Interviewer: What is the target, and where does the antibody meet it?

Designer: It is an addiction module antitoxin from Bacillota. The site centres on a helix near its C-terminus, along with neighbouring loops and strands. All structures and binding changes here come from computational assessment of predicted interfaces, and none is measured.

Interviewer: The target sequence is: MFEIIATEQFEKDIKFYKRKKKFTNIDDDIDAIIEELEEGNLIGDELKGLELPSNEHSFKVRVANSNTNVGKSNGYRLIYYVVKDDLTIFLLTVYYKKEQEDITVREIVGLIEKYCMD

The starting antibody Fv is: VH: QVQLVQSGAEVKKPGSSVKVSCKASGYTFTSYGISWVRQAPGQGLEYLGIIVPRRNIKNYNEKFKGRVTITADKSTSTAYMELSSLRSEDTAVYYCARLFDFRDERDDESGVWGQGTMVTVSS VL: DVVMTQSPLSLPVTLGQPASISCRSSQSLDGPLLPGELYWFQQRPGQSPRRLIYKASNRYSGVPDRFSGSGSGTDFTLKISRVEAEDVGVYYCMQGVTIPFTFGQGTKLEIK

Modelled complex:
């Protein structure tokens, strides 16, 4: 069982989409993902370009947006960071992706350094 | 004040390796990344890679594919860059630099460079 | 890789006059979370680079106010309001958004 920790950035993202974009279903759209992660199922694609310690991983998972009825490829992107030895997963950010724009290594390192320190 | 002090100049033969040290002082070493950048004589600047010492996060420029290894020793506040399989075109000044504040707390105090280490590769 | 293109590559300037250096990126420097991360460095003859501007328009601590940066997206400018003798050197822009981080070719500022 992994402990799931939402970062401050992730919480801001959820509020933004619920309140400003009116994507009121975002919690439900994400719930199945969180349940998989709690069980230790590290779904999604591991992000490239970073060399993390062997017990640490970062992932991107595509999430359907049920408010706009778009599938996973045009829905949200959820970025998470795993510390296996601590059985901990940090939810770093979620964003509604329009194009093939990916989160940058600079942005991931920033989120890890800012929010994932003990 | 923040300082990055590098090891001395090196003369190397093709095919060998070089390891450059970069000792940091004046700040909390684990709070910032250390980037490595080189400059061939009369040329511009080229990024090699970065280490973020707190969690040992690394990134390398793919151009150097397996020839560059960047490490850090937290106990001595020192970063290292090792370049293997040296070629004559690797002749350059190698810099360490604290370019970024990934936490966005003290951006105005980043951008500090070491004095540079000349590495000459000659047959 | 993101290509950073500076112009001019050579910039002779009369003491006391303004100078302007352009830097253009091959793609927008905006990410989903961060605005464009564009940096300026100065390299005096025989010295290591030193900091000038971070995040397009912010001076690092200790940088004289005659230096200013502006721009967004793909087009960025460094200005020196009144060139002094100590400003001689090569100026580089750098993007800090996409790995590998990349530099412009440099602009050599000389006093006429």
């Amino acid at each position: 069982m992994f402990e799931i920790i939402a970062t401050e950035q992730f919480e801001k993202d959820i509020k933004f989409y619920k309140r400003k974009k009116k994507f009121t279903n975002i919690d439900d759209d994400i719930d199945a993902i969180i349940e998989e992660l709690e069980e230790g199922n590290l779904i999604g694609d591991e992000l490239k370009g970073l060399e993390l310690p062997s017990n640490e991983h970062s992932f991107k998972v595509r999430v359907a947006n049920s408010n706009t009825n778009v599938g996973k490829s045009n829905g949200y992107r959820l970025i998470y960071y795993v510390v296996k030895d601590d059985l901990t997963i940090f939810l770093l950010t979620v964003y509604y992706k329009k194009e093939q724009e990916d989160i940058t290594v600079r942005e991931i390192v920033g989120l890890i350094e800012k929010y994932c320190m003990d | 004040q923040v300082q990055l002090v590098q090891s001395g100049a090196e003369v190397k033969k093709p095919g060998s390796s070089v390891k450059v040290s970069c000792k940091a002082s004046g700040y909390t070493f684990t709070s910032y990344g250390i980037s490595w950048v080189r400059q061939a004589p009369g040329q511009g600047l080229e990024y090699l890679g970065i280490i973020v010492p707190r969690r040992n996060i690394k990134n390398y420029n793919e151009k150097f594919k397996g020839r560059v290894t960047i490490t850090a020793d937290k106990s001595t506040s020192t970063a290292y860059m090792e370049l293997s399989s040296l070629r004559s075109e690797d002749t350059a000044v190698y810099y360490c630099a604290r370019l970024f504040d990934f936490r966005d707390e003290r951006d105005d105090e980043s951008g500090v460079w070491g004095q540079g280490t000349m590495v000459t590769v000659s047959s | 890789d993101v290509v950073m293109t500076q112009s001019p590559l050579s910039l002779p300037v009369t003491l006391g006059q303004p100078a302007s250096i352009s830097c253009r990126s091959s793609q927008s420097l905006d990410g989903p979370l961060l605005p464009g991360e564009l940096y300026w460095f100065q390299q005096r003859p025989g010295q290591s680079p030193r900091r000038l501007i971070y995040k397009a328009s912010n001076r690092y601590s200790g940088v004289p106010d005659r230096f200013s940066g502006s721009g967004s997206g793909t087009d960025f400018t460094l200005k020196i309001s009144r060139v002094e003798a100590e400003d001689v050197g090569v100026y580089y822009c750098m993007q800090g958004v996409t790995i590998p981080f990349t530099f412009g070719q440099g602009t050599k500022l000389e006093i006429k």

How do we tell their residues apart?

Designer: Antibody residues carry HC for the heavy chain or LC for the light chain, and unprefixed residues are the target's. Numbering is sequential along each chain. Each design is compared with the parent sequence, meaning the best so far.

Interviewer: Would R to K at HC position 103, with L to F at LC position 34, make the binder better?

Designer: Probably not; predicted binding looks unchanged, so neither is kept. In CDR-H3, lysine preserves the positive charge and still rests against E113 and K114. In CDR-L1, phenylalanine retains the backbone hydrogen bond to E107, though it loses leucine's contact with R106.

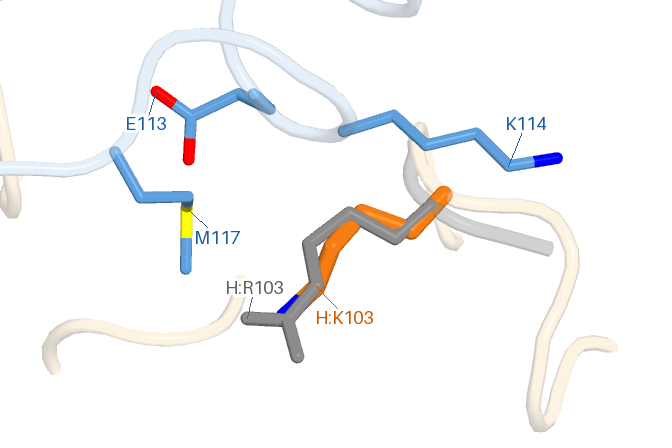
R to K at HC position 103, with the old side chain gray, the new one orange, and target residues E113, K114 and M117 blue. Throughout, dashed lines are the polar contacts of just the one model drawn; only those that persist from model to model count as bonds in the text.

Interviewer: Tell me if T to D at LC position 98, with I to L at LC position 99, compromises binding.

Designer: It is predicted to strengthen it, and both CDR-L3 mutations are kept. Aspartate grazes V105, whereas threonine has no steady contact, and leucine lies against V105 as isoleucine does. Farther away, HC R55 gains a salt bridge with E56. These contacts don't reveal which mutation helps.

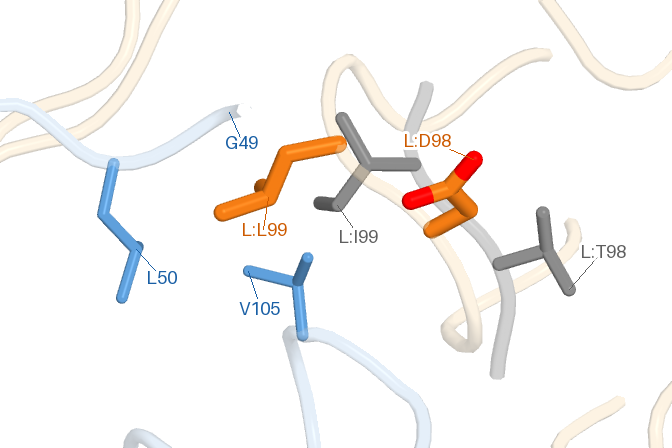
I to L at LC position 99 and T to D at LC position 98, with target G49, L50 and V105.

Interviewer: I'm worried V to L at LC position 97 might wreck binding. Should I be?

Designer: No, it is expected to enhance it, and it joins the parent sequence. Valine touches only T104. Leucine also reaches E107, and its backbone hydrogen-bonds to T104. Its neighbours gain contacts too, LC D98 with T104 and LC L99 with R106, although LC P32 loses Y95 and D102. The longer side chain may seat CDR-L3 better at the start of the helix.

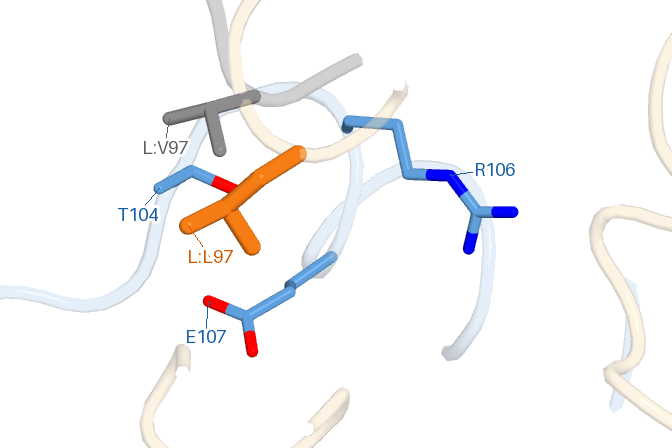
V to L at LC position 97, with target T104, R106 and E107.

Interviewer: True or false: combining S to D at HC position 31, L to V at LC position 97 and D to T at LC position 98 loosens binding.

Designer: True, modelled binding is weaker, and the parent sequence stays. HC position 31, in CDR-H1, has no steady contact either way. Valine gives up the E107 contact and the bond to T104, and threonine leaves T104. HC R54 also loses hydrogen bonds to the target backbone. Undoing the helpful leucine is a likely contributor.

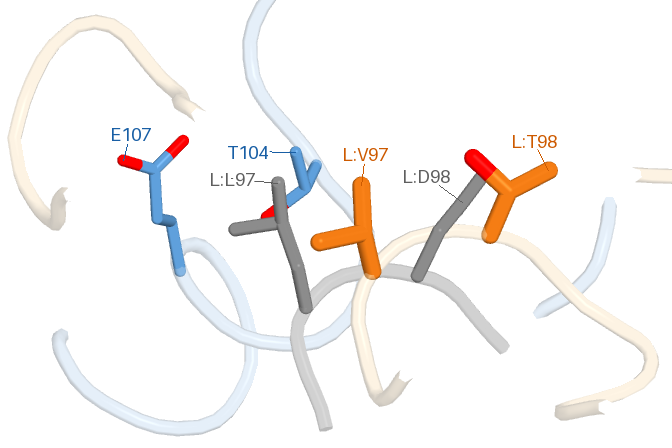
L to V at LC position 97 and D to T at LC position 98, with target T104 and E107.

Interviewer: Would E to Y at HC position 105, with L to E at LC position 34, improve the binder?

Designer: Probably not; the prediction is worse, so both are dropped. Tyrosine reaches R106 from a previously unengaged CDR-H3 position. However, LC E34 loses leucine's contacts with R106 and E107, including the backbone hydrogen bond. Since phenylalanine is tolerated there, repulsion between the new glutamate and E107 is a plausible cause.

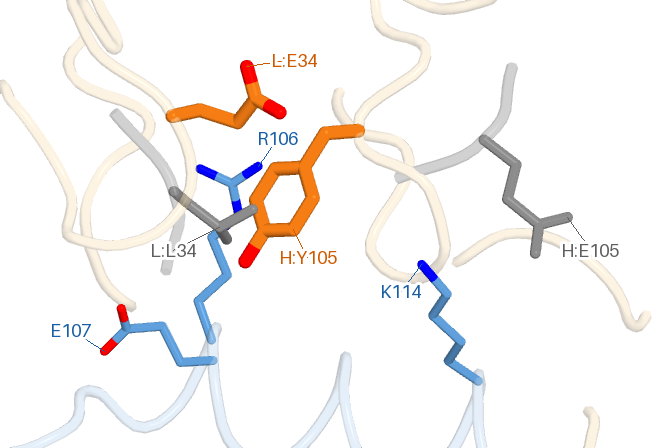
L to E at LC position 34 and E to Y at HC position 105, with target R106, E107 and K114.

Interviewer: Tell me if binding suffers from P to L at LC position 32, with F to M at LC position 101.

Designer: No, computed binding strengthens, and both carry forward. In CDR-L1, proline touches Q100, while leucine nestles against Y95 and I103 and makes a backbone hydrogen bond to E107, possibly through the amide hydrogen that proline lacks. In CDR-L3, methionine gives up phenylalanine's contact with R106, which gains a bond to the backbone of HC D101. Either mutation could be responsible.

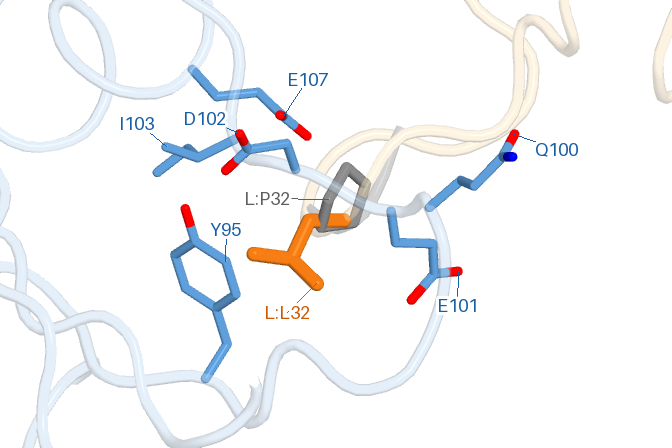
P to L at LC position 32, with target Y95, Q100, I103 and E107.

Interviewer: Should I worry about L to P at LC position 32, with D to T at LC position 98?

Designer: No, they seem to leave predicted binding alone, and the parent sequence stands. Proline returns to Q100 and loses the E107 bond, while threonine loses aspartate's hydrogen bond to the V105 backbone. LC L33 picks up I103, perhaps compensating. Neither LC L32 nor LC D98 appears essential here.

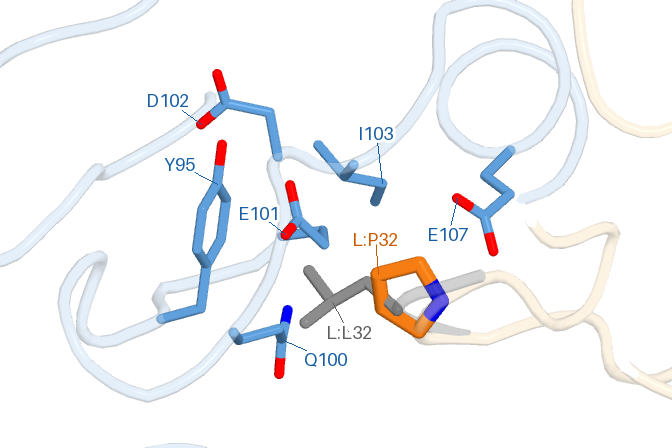
L to P at LC position 32, with target Y95, Q100, I103 and E107.

Interviewer: True or false: the design with L to F at LC position 33 binds less tightly than the parent sequence.

Designer: False; modelled binding is roughly equal, so leucine stays. The ring keeps the E107 and L111 contacts and adds Q9, T93 and I103. Meanwhile, HC R55 loses its salt bridge with E56 and LC L97 slips off E107, which may offset the broader contact.

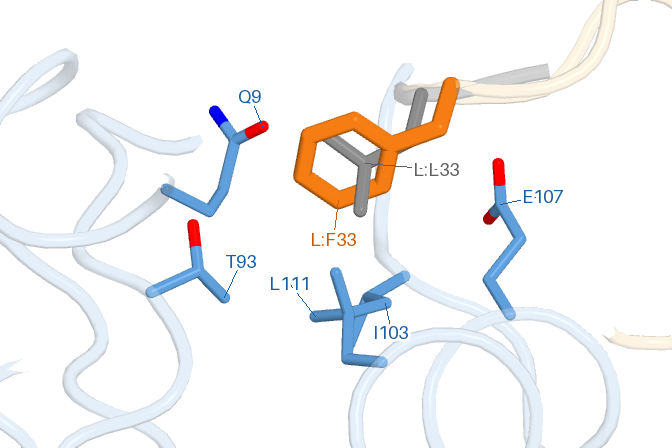
L to F at LC position 33, with target Q9, T93, I103, E107 and L111.

Interviewer: Would R to F at HC position 55, I to H at HC position 57 and L to Y at LC position 32 help?

Designer: Probably not; predicted binding is worse, and none is kept. In CDR-H2, arginine forms salt bridges with E56 and D118 and hydrogen-bonds to Y81 and the C116 backbone. Phenylalanine's ring cannot replace those bonds and lies against E113 and M117 instead. Histidine keeps isoleucine's contact with L52 but loses V109. Tyrosine adds a hydrogen bond to T93, but the HC losses plausibly outweigh it.

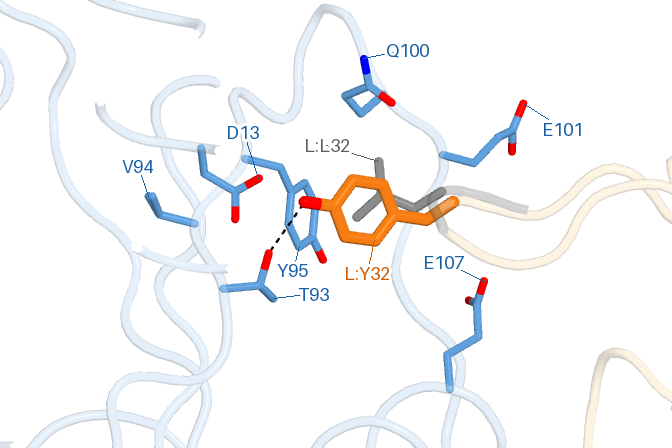
L to Y at LC position 32, with target T93, Y95, Q100 and E107.

Interviewer: Tell me if N to M at HC position 56, with D to E at LC position 98, compromises binding.

Designer: No, computed binding is about the same, and the parent sequence is retained. Asparagine and methionine both merely skim E51 and P53. Glutamate still touches T104 but lacks aspartate's bond to V105, again suggesting that this bond is dispensable.

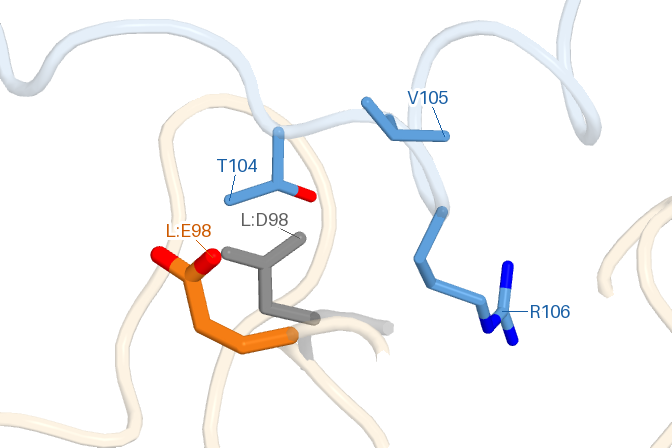
D to E at LC position 98, with target T104, V105 and R106.

Interviewer: I'm worried about D to H at LC position 98, with L to Y at LC position 99. Should I be?

Designer: No, binding is expected to stay about level, so neither is adopted. Histidine only brushes T104 and loses the V105 bond. Tyrosine covers V105 and R106 as leucine does, suggesting room for a ring with no evident benefit.

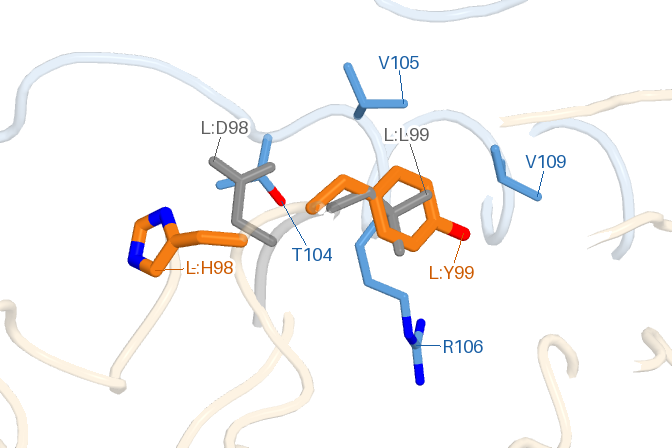
L to Y at LC position 99 and D to H at LC position 98, with target T104, V105 and R106.

Interviewer: True or false: I to K at HC position 57, with D to Y at HC position 101, weakens binding.

Designer: True, it is predicted to bind far less tightly, and both are discarded. Lysine gains a salt bridge with E113 but loses V109, and nearby HC R55 loses Y81. Placing a charge beside the hydrophobic L52 and I112 may be costly. Tyrosine keeps the backbone bond to R106 but removes a negative charge near that arginine, so either mutation could do the damage.

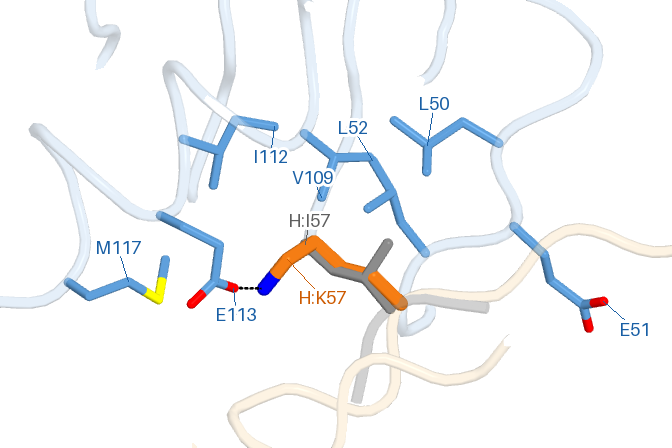
I to K at HC position 57, with target L52, V109, I112 and E113.

Interviewer: Would R to L at HC position 55, with L to I at LC position 32, make a better binder?

Designer: Probably not; modelled binding is worse, so the parent sequence holds. Isoleucine preserves the Y95, I103 and E107 interactions and adds E101 and D102. HC L55 leans on I112, E113 and M117 but forfeits arginine's salt bridges and hydrogen bonds. As with phenylalanine, nonpolar contact seems a poor substitute there.

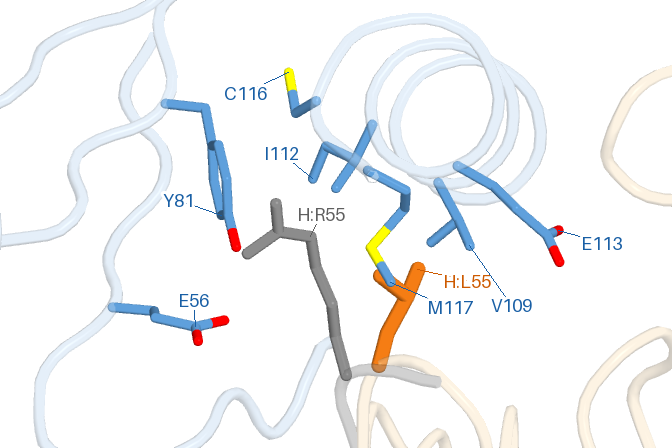
R to L at HC position 55, with target E56, Y81, I112, E113, C116 and M117.

Interviewer: Tell me if F to I at HC position 100, F to I at HC position 102 and D to G at HC position 104 compromise binding.

Designer: They are predicted to strengthen it, and all are kept. HC I100 maintains the contact with R106. HC I102 still touches R106 and V109, adding E113 and a backbone hydrogen bond to R106. Glycine grazes R106, whereas aspartate has no steady contact. Salt bridges appear between HC E105 and K114 and between HC K58 and E51, though HC R55 loses Y81 and D118. Smaller side chains may let CDR-H3 settle against the helix, but the credit belongs to the set.

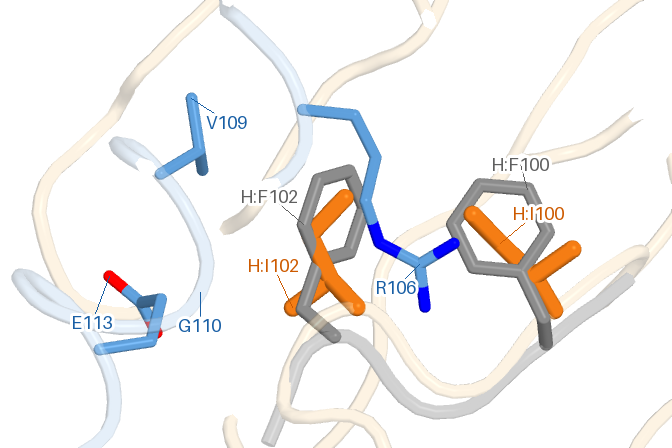
F to I at HC positions 100 and 102, with target R106, V109, G110 and E113.

Interviewer: Which design is best overall?

Designer: That last one, which is predicted to bind far better than the start, with a confidently modelled interface. It carries HC I100, HC I102 and HC G104, plus LC L32, LC L97, LC D98, LC L99 and LC M101.

Its sequence is: VH: QVQLVQSGAEVKKPGSSVKVSCKASGYTFTSYGISWVRQAPGQGLEYLGIIVPRRNIKNYNEKFKGRVTITADKSTSTAYMELSSLRSEDTAVYYCARLIDIRGERDDESGVWGQGTMVTVSS VL: DVVMTQSPLSLPVTLGQPASISCRSSQSLDGLLLPGELYWFQQRPGQSPRRLIYKASNRYSGVPDRFSGSGSGTDFTLKISRVEAEDVGVYYCMQGLDLPMTFGQGTKLEIK

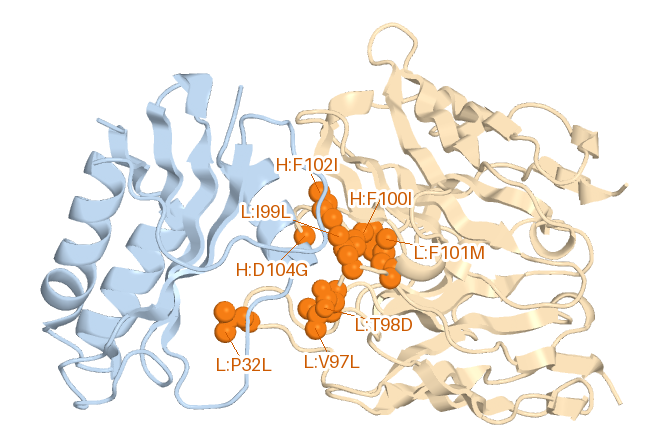
The whole final complex, with the target pale blue, the binder pale orange, and side chains that differ from the start as orange spheres.

Interviewer: So what does this target want from a binder?

Designer: The predictions favor nonpolar side chains and backbone hydrogen bonds along the stretch from T104 to V109. Leucine at LC position 97 has the clearest individual support. LC L33 and LC L34 hold E107, while HC I100, HC D101 and HC I102 surround R106, with LC E37 supplying a salt bridge.

Elsewhere they favor complementary charges: HC R54 with E113, HC R55 with E56, HC K58 with E51 and HC E105 with K114. The hydrophobic patch of L52, V109 and I112 appears to suit isoleucine at HC position 57.

LC position 98 tolerates variety, and aromatic rings fit at LC positions 33, 34 and 99 without an evident gain. Judging from combined mutations, the predictions favor avoiding an acid at LC position 34, a hydrophobic replacement for HC R55, and lysine at HC position 57 together with tyrosine at HC position 101.